# Mutating a minibinder against a PilZ domain-containing protein

The binder covered a mostly helical surface of a PilZ domain-containing protein from Pseudomonadota, where hydrophobic side chains lay among charged ones and loops lined the edge. The structures and all effects on binding came from computer prediction rather than measurement.

Target sequence: MSTQDEYQERRKHQRFAAQRDGKPCIDILVAGKRITLNDLSIDGFSLPPDEALVEGETFDFEMRLIDGFGDRIRGQAIAVNEVNGLIGCQFVDLDPAQQRVLEEWLIVIVICGASVRLTPADAEAIVKGPSLI

Starting binder, 72 residues: SSERERRRRENEENEAFIAVLKYRYTAAGLPYSPEIERLLERGEEMLDNGEPVDPGILARLRELIDELERRQ

Folding the sequences together gives this model.
């Protein structure tokens, strides 16, 4: 029983490009600066390098869906590494209401980016499931 | 034109948001809400007519669904 929880905690969730028709659709406010997200997942996001992002330090953020219906996600994240010229960040204890909005954004990104028609249930399974790599 | 194409993409995204909110409402077994039903129907009608969905419909739907979930 506890072994299954341990396996699930080691899995990475798939990251999705934070793009709408090849254009950025999400940005983030950190230390008074707007930065465009590269990708987003249930666990975190990545950004281009920025001096406001210090590895190992927790920071406050506000994300917005550009040209959305006024959605915002607020919380804390931590910069954990740099891979392929991008700074990888993880959410820190997102509030349940913020987690719900995050899930909705991801499900919509998956539906709108798919080459086949997906139901919300199919997209939710993709968003919440493990990365295959 | 690019303005018409941008509007189509926004409508596709709004259709996906309506579908997601409808899914949250129905799959969670939430209590019947005539206001949620009317807003979903209204949003779907606007999409069927090729009209922009009122952003207030989406925001109100989420607010109502969130409230019902809290009462569970």
């Amino acid at each position: 029983m506890s072994t299954q929880d341990e396996y699930q905690e080691r899995r990475k969730h798939q990251r999705f490009a934070a793009q709408r028709d090849g254009k950025p659709c999400i940005d983030i406010l950190v230390a008074g600066k707007r930065i465009t997200l590269n990708d987003l997942s249930i666990d975190g996001f990545s950004l281009p390098p920025d001096e406001a992002l210090v590895e190992g330090e927790t920071f406050d953020f506000e994300m917005r869906l550009i040209d959305g219906f006024g959605d915002r996600i607020r919380g804390q994240a931590i910069a954990v590494n740099e891979v392929n010229g991008l700074i990888g960040c993880q959410f820190v204890d997102l509030d349940p209401a913020q987690q719900r909005v995050l899930e909705e954004w991801l499900i919509v990104i998956v539906i709108c980016g798919a080459s086949v028609r997906l139901t919300p249930a199919d997209a939710e399974a993709i968003v919440k499931g493990p990365s295959l790599i | 034109s690019s303005e018409r194409e941008r509007r189509r993409r926004e409508n596709e995204e709004n259709e996906a948001f309506i579908a997601v909110l409808k899914y949250r409402y129905t799959a969670a077994g939430l209590p019947y809400s005539p206001e949620i039903e009317r807003l979903l129907e209204r949003g779907e009608e606007m999409l069927d007519n090729g009209e922009p969905v009122d952003p207030g419909i989406l925001a109100r739907l989420r607010e109502l669904i969130d409230e019902l979930e809290r009462r569970q």

The binder's first helix laid Ala16, Phe17 and Val20 across a target patch that included Leu65, Trp105, Ile107, Val108 and Ile111. Its third helix met the target's Phe69 loop and nearby charges. Each variant was built on the current lead, the best design up to that point, and compared with it.

## Tyr23Phe

When Tyr23Phe went into the binder, predicted affinity fell. In the first helix, Tyr23 had rested against the target's Pro120, Ala121 and Glu124 and hydrogen-bonded to Glu124. Phenylalanine kept the packing but lacked the hydroxyl, suggesting that the hydrogen bond mattered. The binder's Arg62 also lost contact with the target's Phe69.

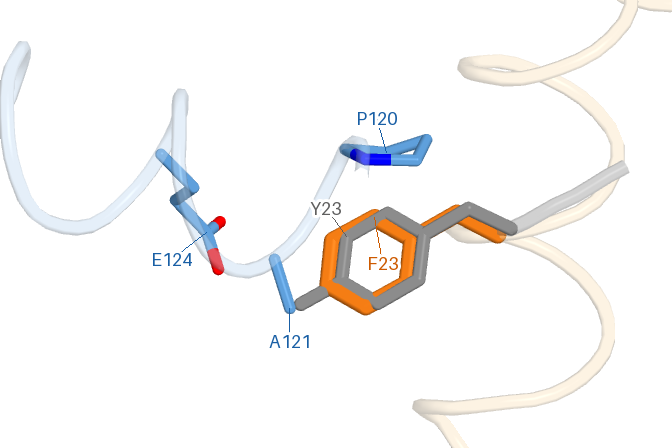
Tyr23Phe beside Pro120, Ala121 and Glu124, with the old side chain gray, the new one orange and target residues blue. Only one of the repeated predictions is pictured each time, with dashes for its possible hydrogen bonds; the discussion ignores those that don't recur across predictions.

## Arg24Tyr

Arg24Tyr severely hindered predicted binding. This first-helix arginine had formed a salt bridge with the target's Glu104, despite sitting near the like-charged Arg100. The variant could not be placed reliably on the target, so blaming the lost charge pair or the bulky ring remained an inference.

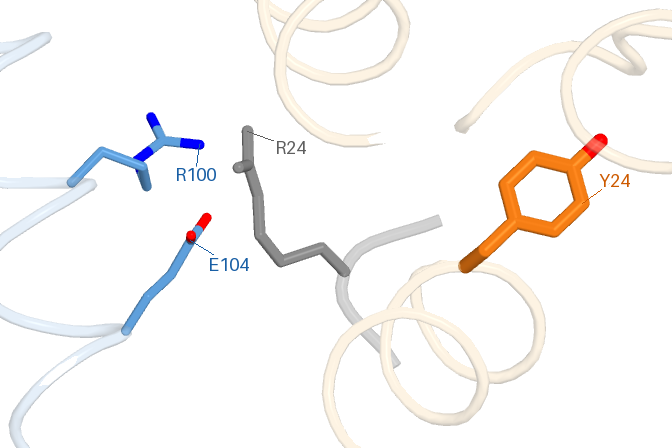
Arg24Tyr laid onto the earlier design's pose, near the target's Arg100 and Glu104.

## Val20Gly

The consequence of Val20Gly was weaker modelled binding. Valine had nestled against the target's Glu104, Ile107 and Pro120, whereas glycine only grazed the first two. The binder shifted: its Tyr23 picked up the target's Glu103 and Ile107, while its Phe17 left Leu65 and Trp105. Valine's small hydrophobic bulk probably helped seat the helix.

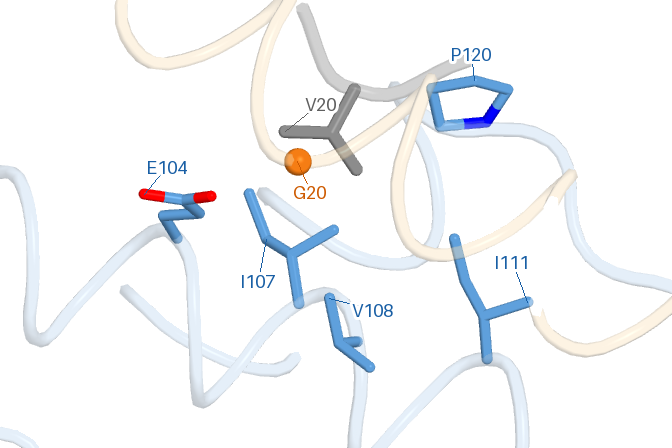
Val20Gly among the target's Glu104, Ile107, Val108, Ile111 and Pro120.

## Glu13Phe

With Glu13Phe engineered in, the binder was predicted to be a far looser partner. Glu13, in the first helix, had packed and formed a salt bridge with the target's Arg20. No dependable bound arrangement emerged for the variant; perhaps a rigid, nonpolar ring fitted poorly at this partly polar edge.

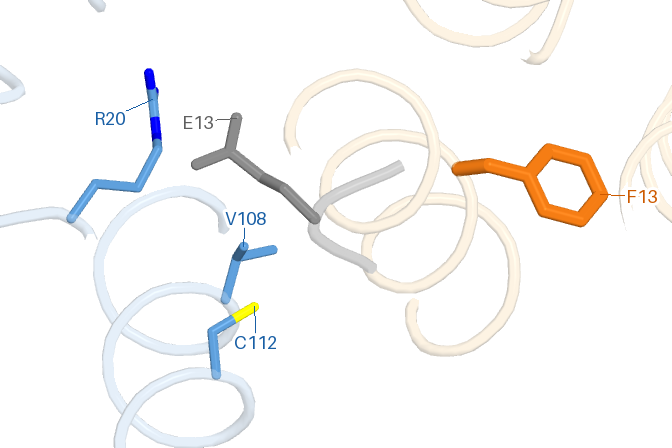
Glu13Phe overlaid on the earlier design's pose, with the target's Arg20, Val108 and Cys112.

## Arg62Ala

Once Arg62Ala was introduced, the design became a weaker binder in the model. From the third helix, Arg62 had lain against the target's Phe69 and Val101 while forming salt bridges with Asp71 and Glu104. Alanine made no lasting contact, presumably lacking both the reach and the charge.

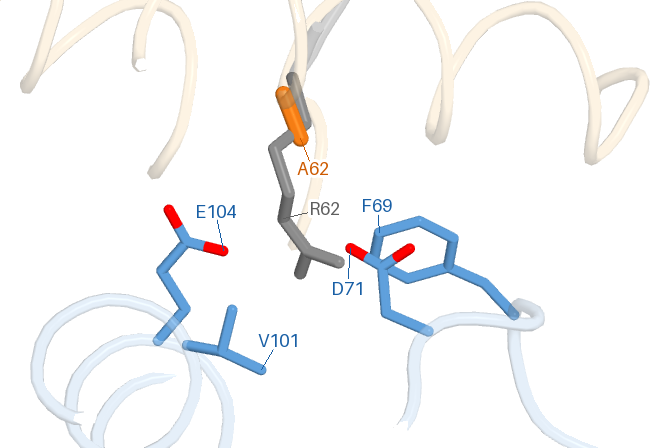
Arg62Ala facing the target's Phe69, Asp71, Val101 and Glu104.

## Glu69Pro

Putting in Glu69Pro lowered computed affinity sharply. The binder's Glu69, late in the third helix, lost its salt bridge to the target's Arg100, and the binder's Arg62 came away from Val101. Proline also disrupts helical hydrogen bonding, so backbone distortion may have compounded the missing charge.

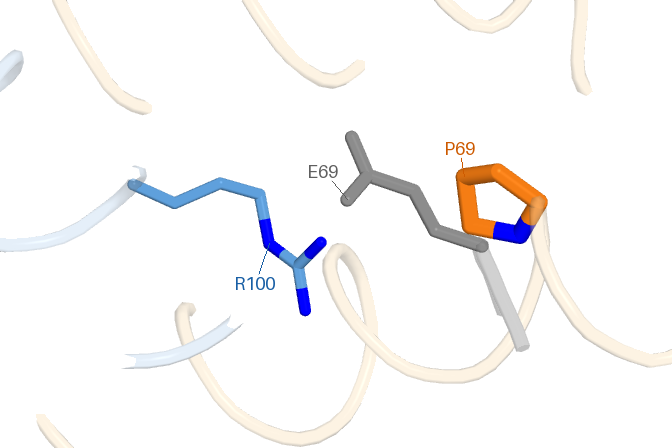
Glu69Pro near the target's Arg100.

## Arg62Asn

For this binder, Arg62Asn greatly hindered predicted binding, and the model found no convincing placement. Short, neutral asparagine probably could not span the target's Asp71 and Glu104 as arginine had. The contacts did not explain why it fared worse than alanine.

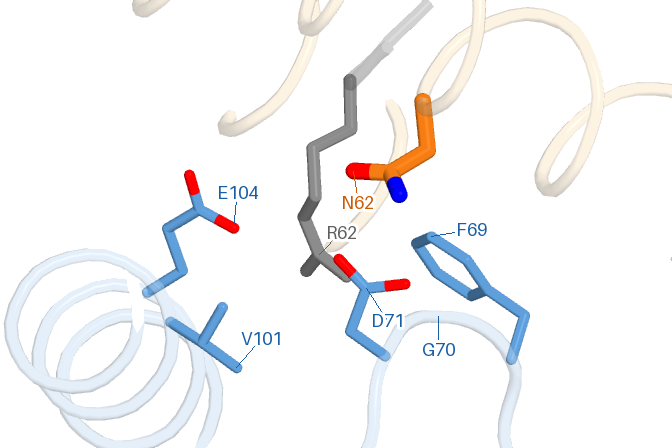
Arg62Asn with the target's Phe69, Asp71, Val101 and Glu104.

## Pro55His

The predicted consequence of Pro55His was stronger binding. Near the start of the third helix, proline had touched only the target's Phe69; histidine lay against both Gly68 and Phe69. Its larger, flat ring may have covered the loop better, though removing proline could also have relaxed the backbone. This variant became the current lead.

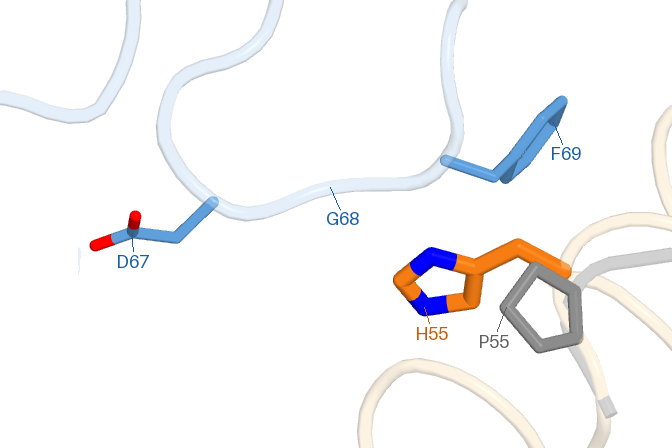
Pro55His beside the target's Asp67, Gly68 and Phe69.

## Glu15Lys

With Glu15Lys, the target was expected to find the binder an essentially unchanged partner. This first-helix glutamate had paired with the target's Arg117 in the starting model, but made no consistent contact in the current lead. Neither did lysine, which probably explained why reversing the charge mattered little. Glu15 stayed.

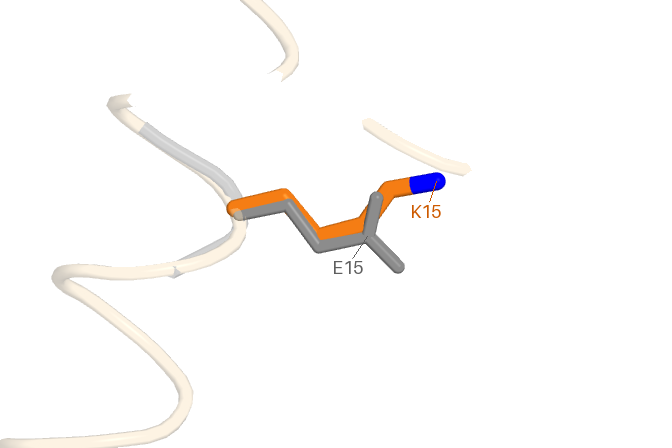
Glu15Lys, with no target residue close enough to be drawn.

## Arg62Leu

Once Arg62Leu was introduced, modelled binding became much weaker. Leucine only brushed the target's Asp71 and Glu104, and did not reproduce arginine's packing on Phe69 and Val101. A branched hydrocarbon seemed a poor match for a site flanked by two acids.

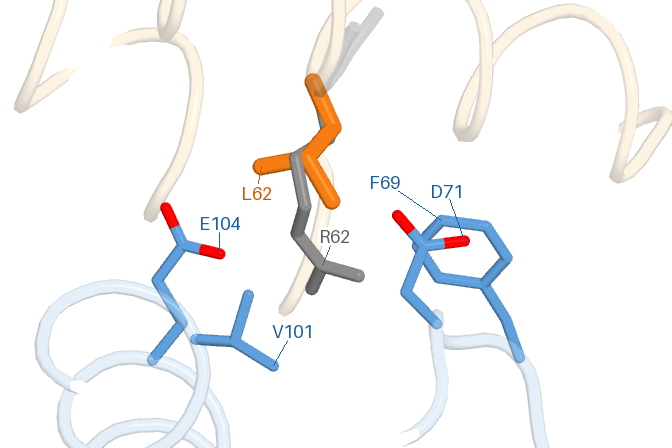
Arg62Leu opposite the target's Phe69, Asp71, Val101 and Glu104.

## Ala59Val

When Ala59Val went in, predicted affinity held about level. In the third helix, alanine had only skimmed the target's Phe69, and valine packed against it. Several binder residues already touched that ring, so more contact may have added little. The mutation was not kept.

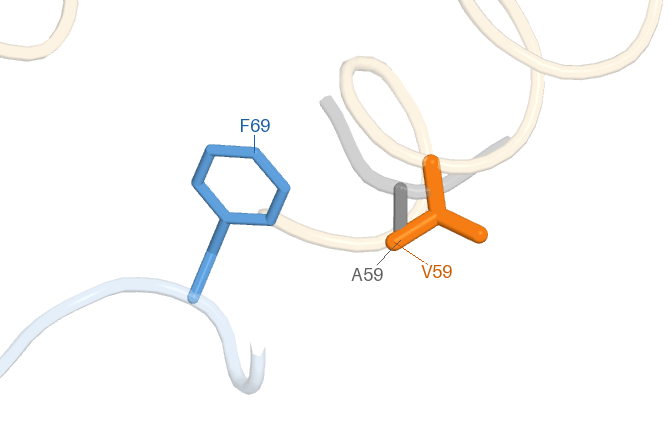
Ala59Val next to the target's Phe69.

## His55Tyr

His55Tyr was roughly binding-neutral in the prediction. Tyrosine kept contact with the target's Phe69 but exchanged Gly68 for Gly70 and Asp71. Either aromatic ring apparently served along this loop, so the Gly68 contact itself seemed dispensable. The current lead retained histidine.

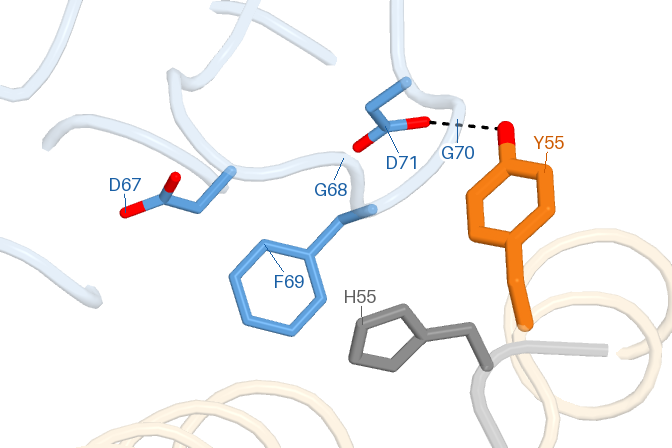
His55Tyr along the target's loop from Asp67 to Asp71.

## Tyr23Leu

The consequence of Tyr23Leu was weakened computed binding. Leucine still touched the target's Pro120 but gave up Ala121 and Glu124, including the hydrogen bond. Together with the phenylalanine variant, this suggested that the site favored a side chain able to both pack and reach Glu124 with a polar tip.

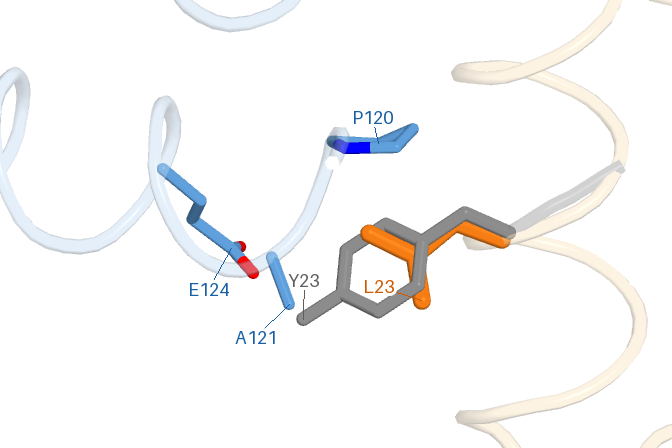
Tyr23Leu beside the target's Pro120, Ala121 and Glu124.

## Ala16Val

Engineering in Ala16Val made the binder a much looser predicted partner. Alanine had sat against the target's Val108 and Ile111; valine touched both and added Cys112. The extra contact may have reflected crowding, since a side chain that branches close to the backbone can hold closely packed helices apart.

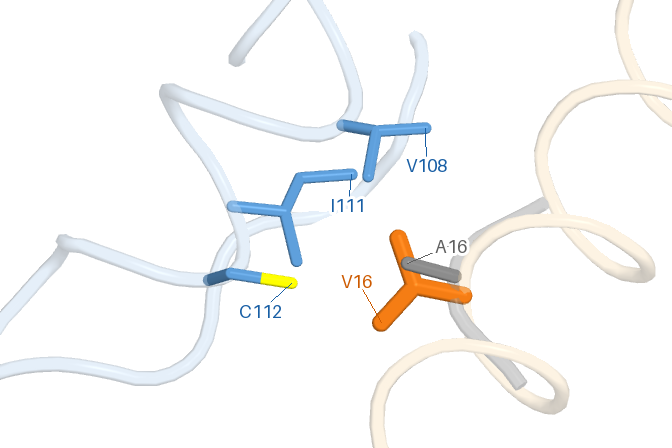
Ala16Val against the target's Val108, Ile111 and Cys112.

## Arg62Phe

Once Arg62Phe was introduced, the design became a far weaker binder in the model. The ring packed against the target's Phe69, Val101 and Glu104, but the salt bridges to Asp71 and Glu104 were gone. Packing alone apparently could not replace the positive charge, which every replacement tried here lacked.

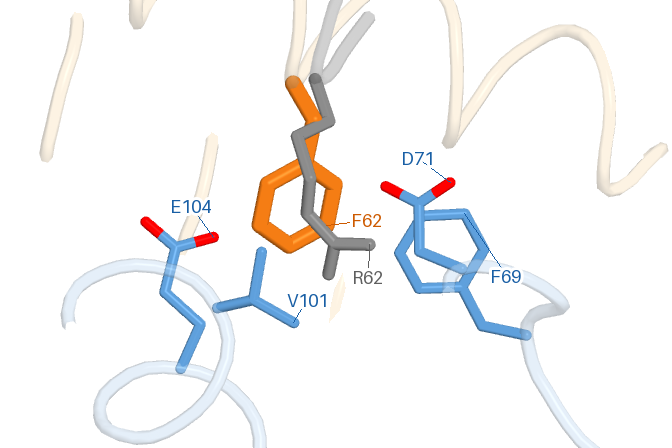
Arg62Phe among the target's Phe69, Asp71, Val101 and Glu104.

## Asp66Gln

With Asp66Gln in the binder, expected affinity stayed about the same. In the current lead, this third-helix aspartate had formed a salt bridge with the target's Arg100; glutamine made only glancing contact with Ala97, Arg100 and Val101. Elsewhere, the binder's Arg9 drew near the target's like-charged Lys23. The lost bridge seemed expendable, perhaps because the binder's Glu69 could also pair with Arg100. Asp66 remained.

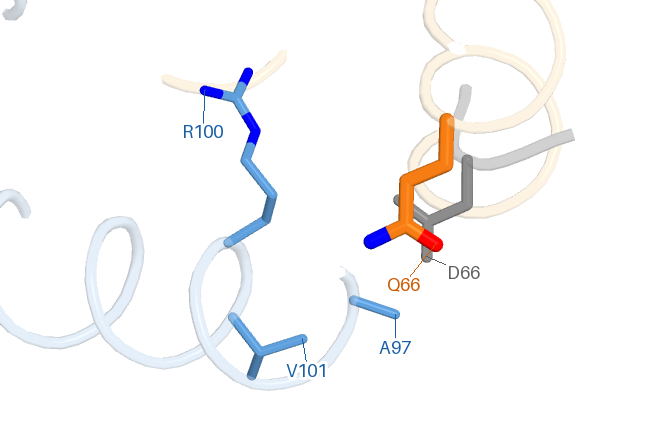
Asp66Gln near the target's Ala97, Arg100 and Val101.

## Glu13Gln

For this binder, Glu13Gln helped predicted binding. Glutamine gave up the salt bridge to the target's Arg20, packed against Leu65 and hydrogen-bonded to the backbone of Asp67. The binder's Arg9 lost its salt bridge to Asp21 but gained packing on Arg20 and Lys23, plus a backbone hydrogen bond with Arg20.

Unlike glutamate or phenylalanine, glutamine has a side-chain hydrogen-bond donor, and being neutral it probably sat more comfortably beside the acidic loop. The mutation was carried forward.

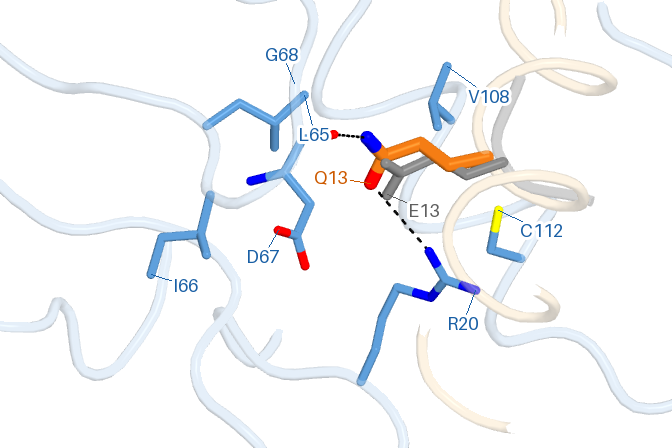
Glu13Gln with the target's Arg20, Leu65, Asp67 and neighboring residues.

## What this target wants from a binder

The best design overall carried Glu13Gln/Pro55His. It had a confidently modelled interface and was predicted to bind far better than the starting design.

Final sequence: SSERERRRRENEQNEAFIAVLKYRYTAAGLPYSPEIERLLERGEEMLDNGEPVDHGILARLRELIDELERRQ

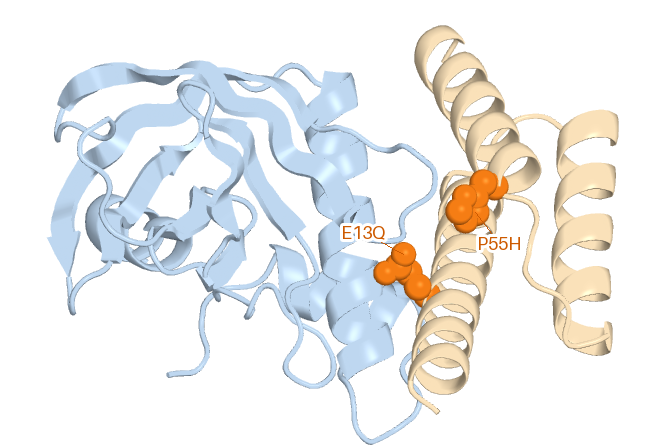
The final complex, with the target pale blue, the binder pale orange and the side chains of Glu13Gln/Pro55His as orange spheres.

On the binder's first helix, the predictions favored a close hydrophobic fit: small Ala16 against the target's Val108 and Ile111, and Val20 against Ile107. The binder's Phe17 contacted Leu65, Phe69, Trp105 and Val108, although it was never varied. Around that center, they favored a neutral amide at position 13 for the target's Asp67 backbone, tyrosine at 23 for Glu124, and arginine at 24 for Glu104.

On the third helix, they favored histidine or tyrosine at 55 beside the target's Phe69, and long, positive Arg62 bridging Asp71 and Glu104. The binder's Glu69 paired with the target's Arg100, though only proline was tried in its place. Positions 15, 59 and 66 tolerated the mutations tried.

The predictions argued against extra bulk at 16, glycine at 20, phenylalanine at 13, losing the hydroxyl at 23, neutral replacements at 24 or 62, and proline at 69. Added contacts alone did not ensure better predicted binding; side-chain size and polar partners appeared to count for more.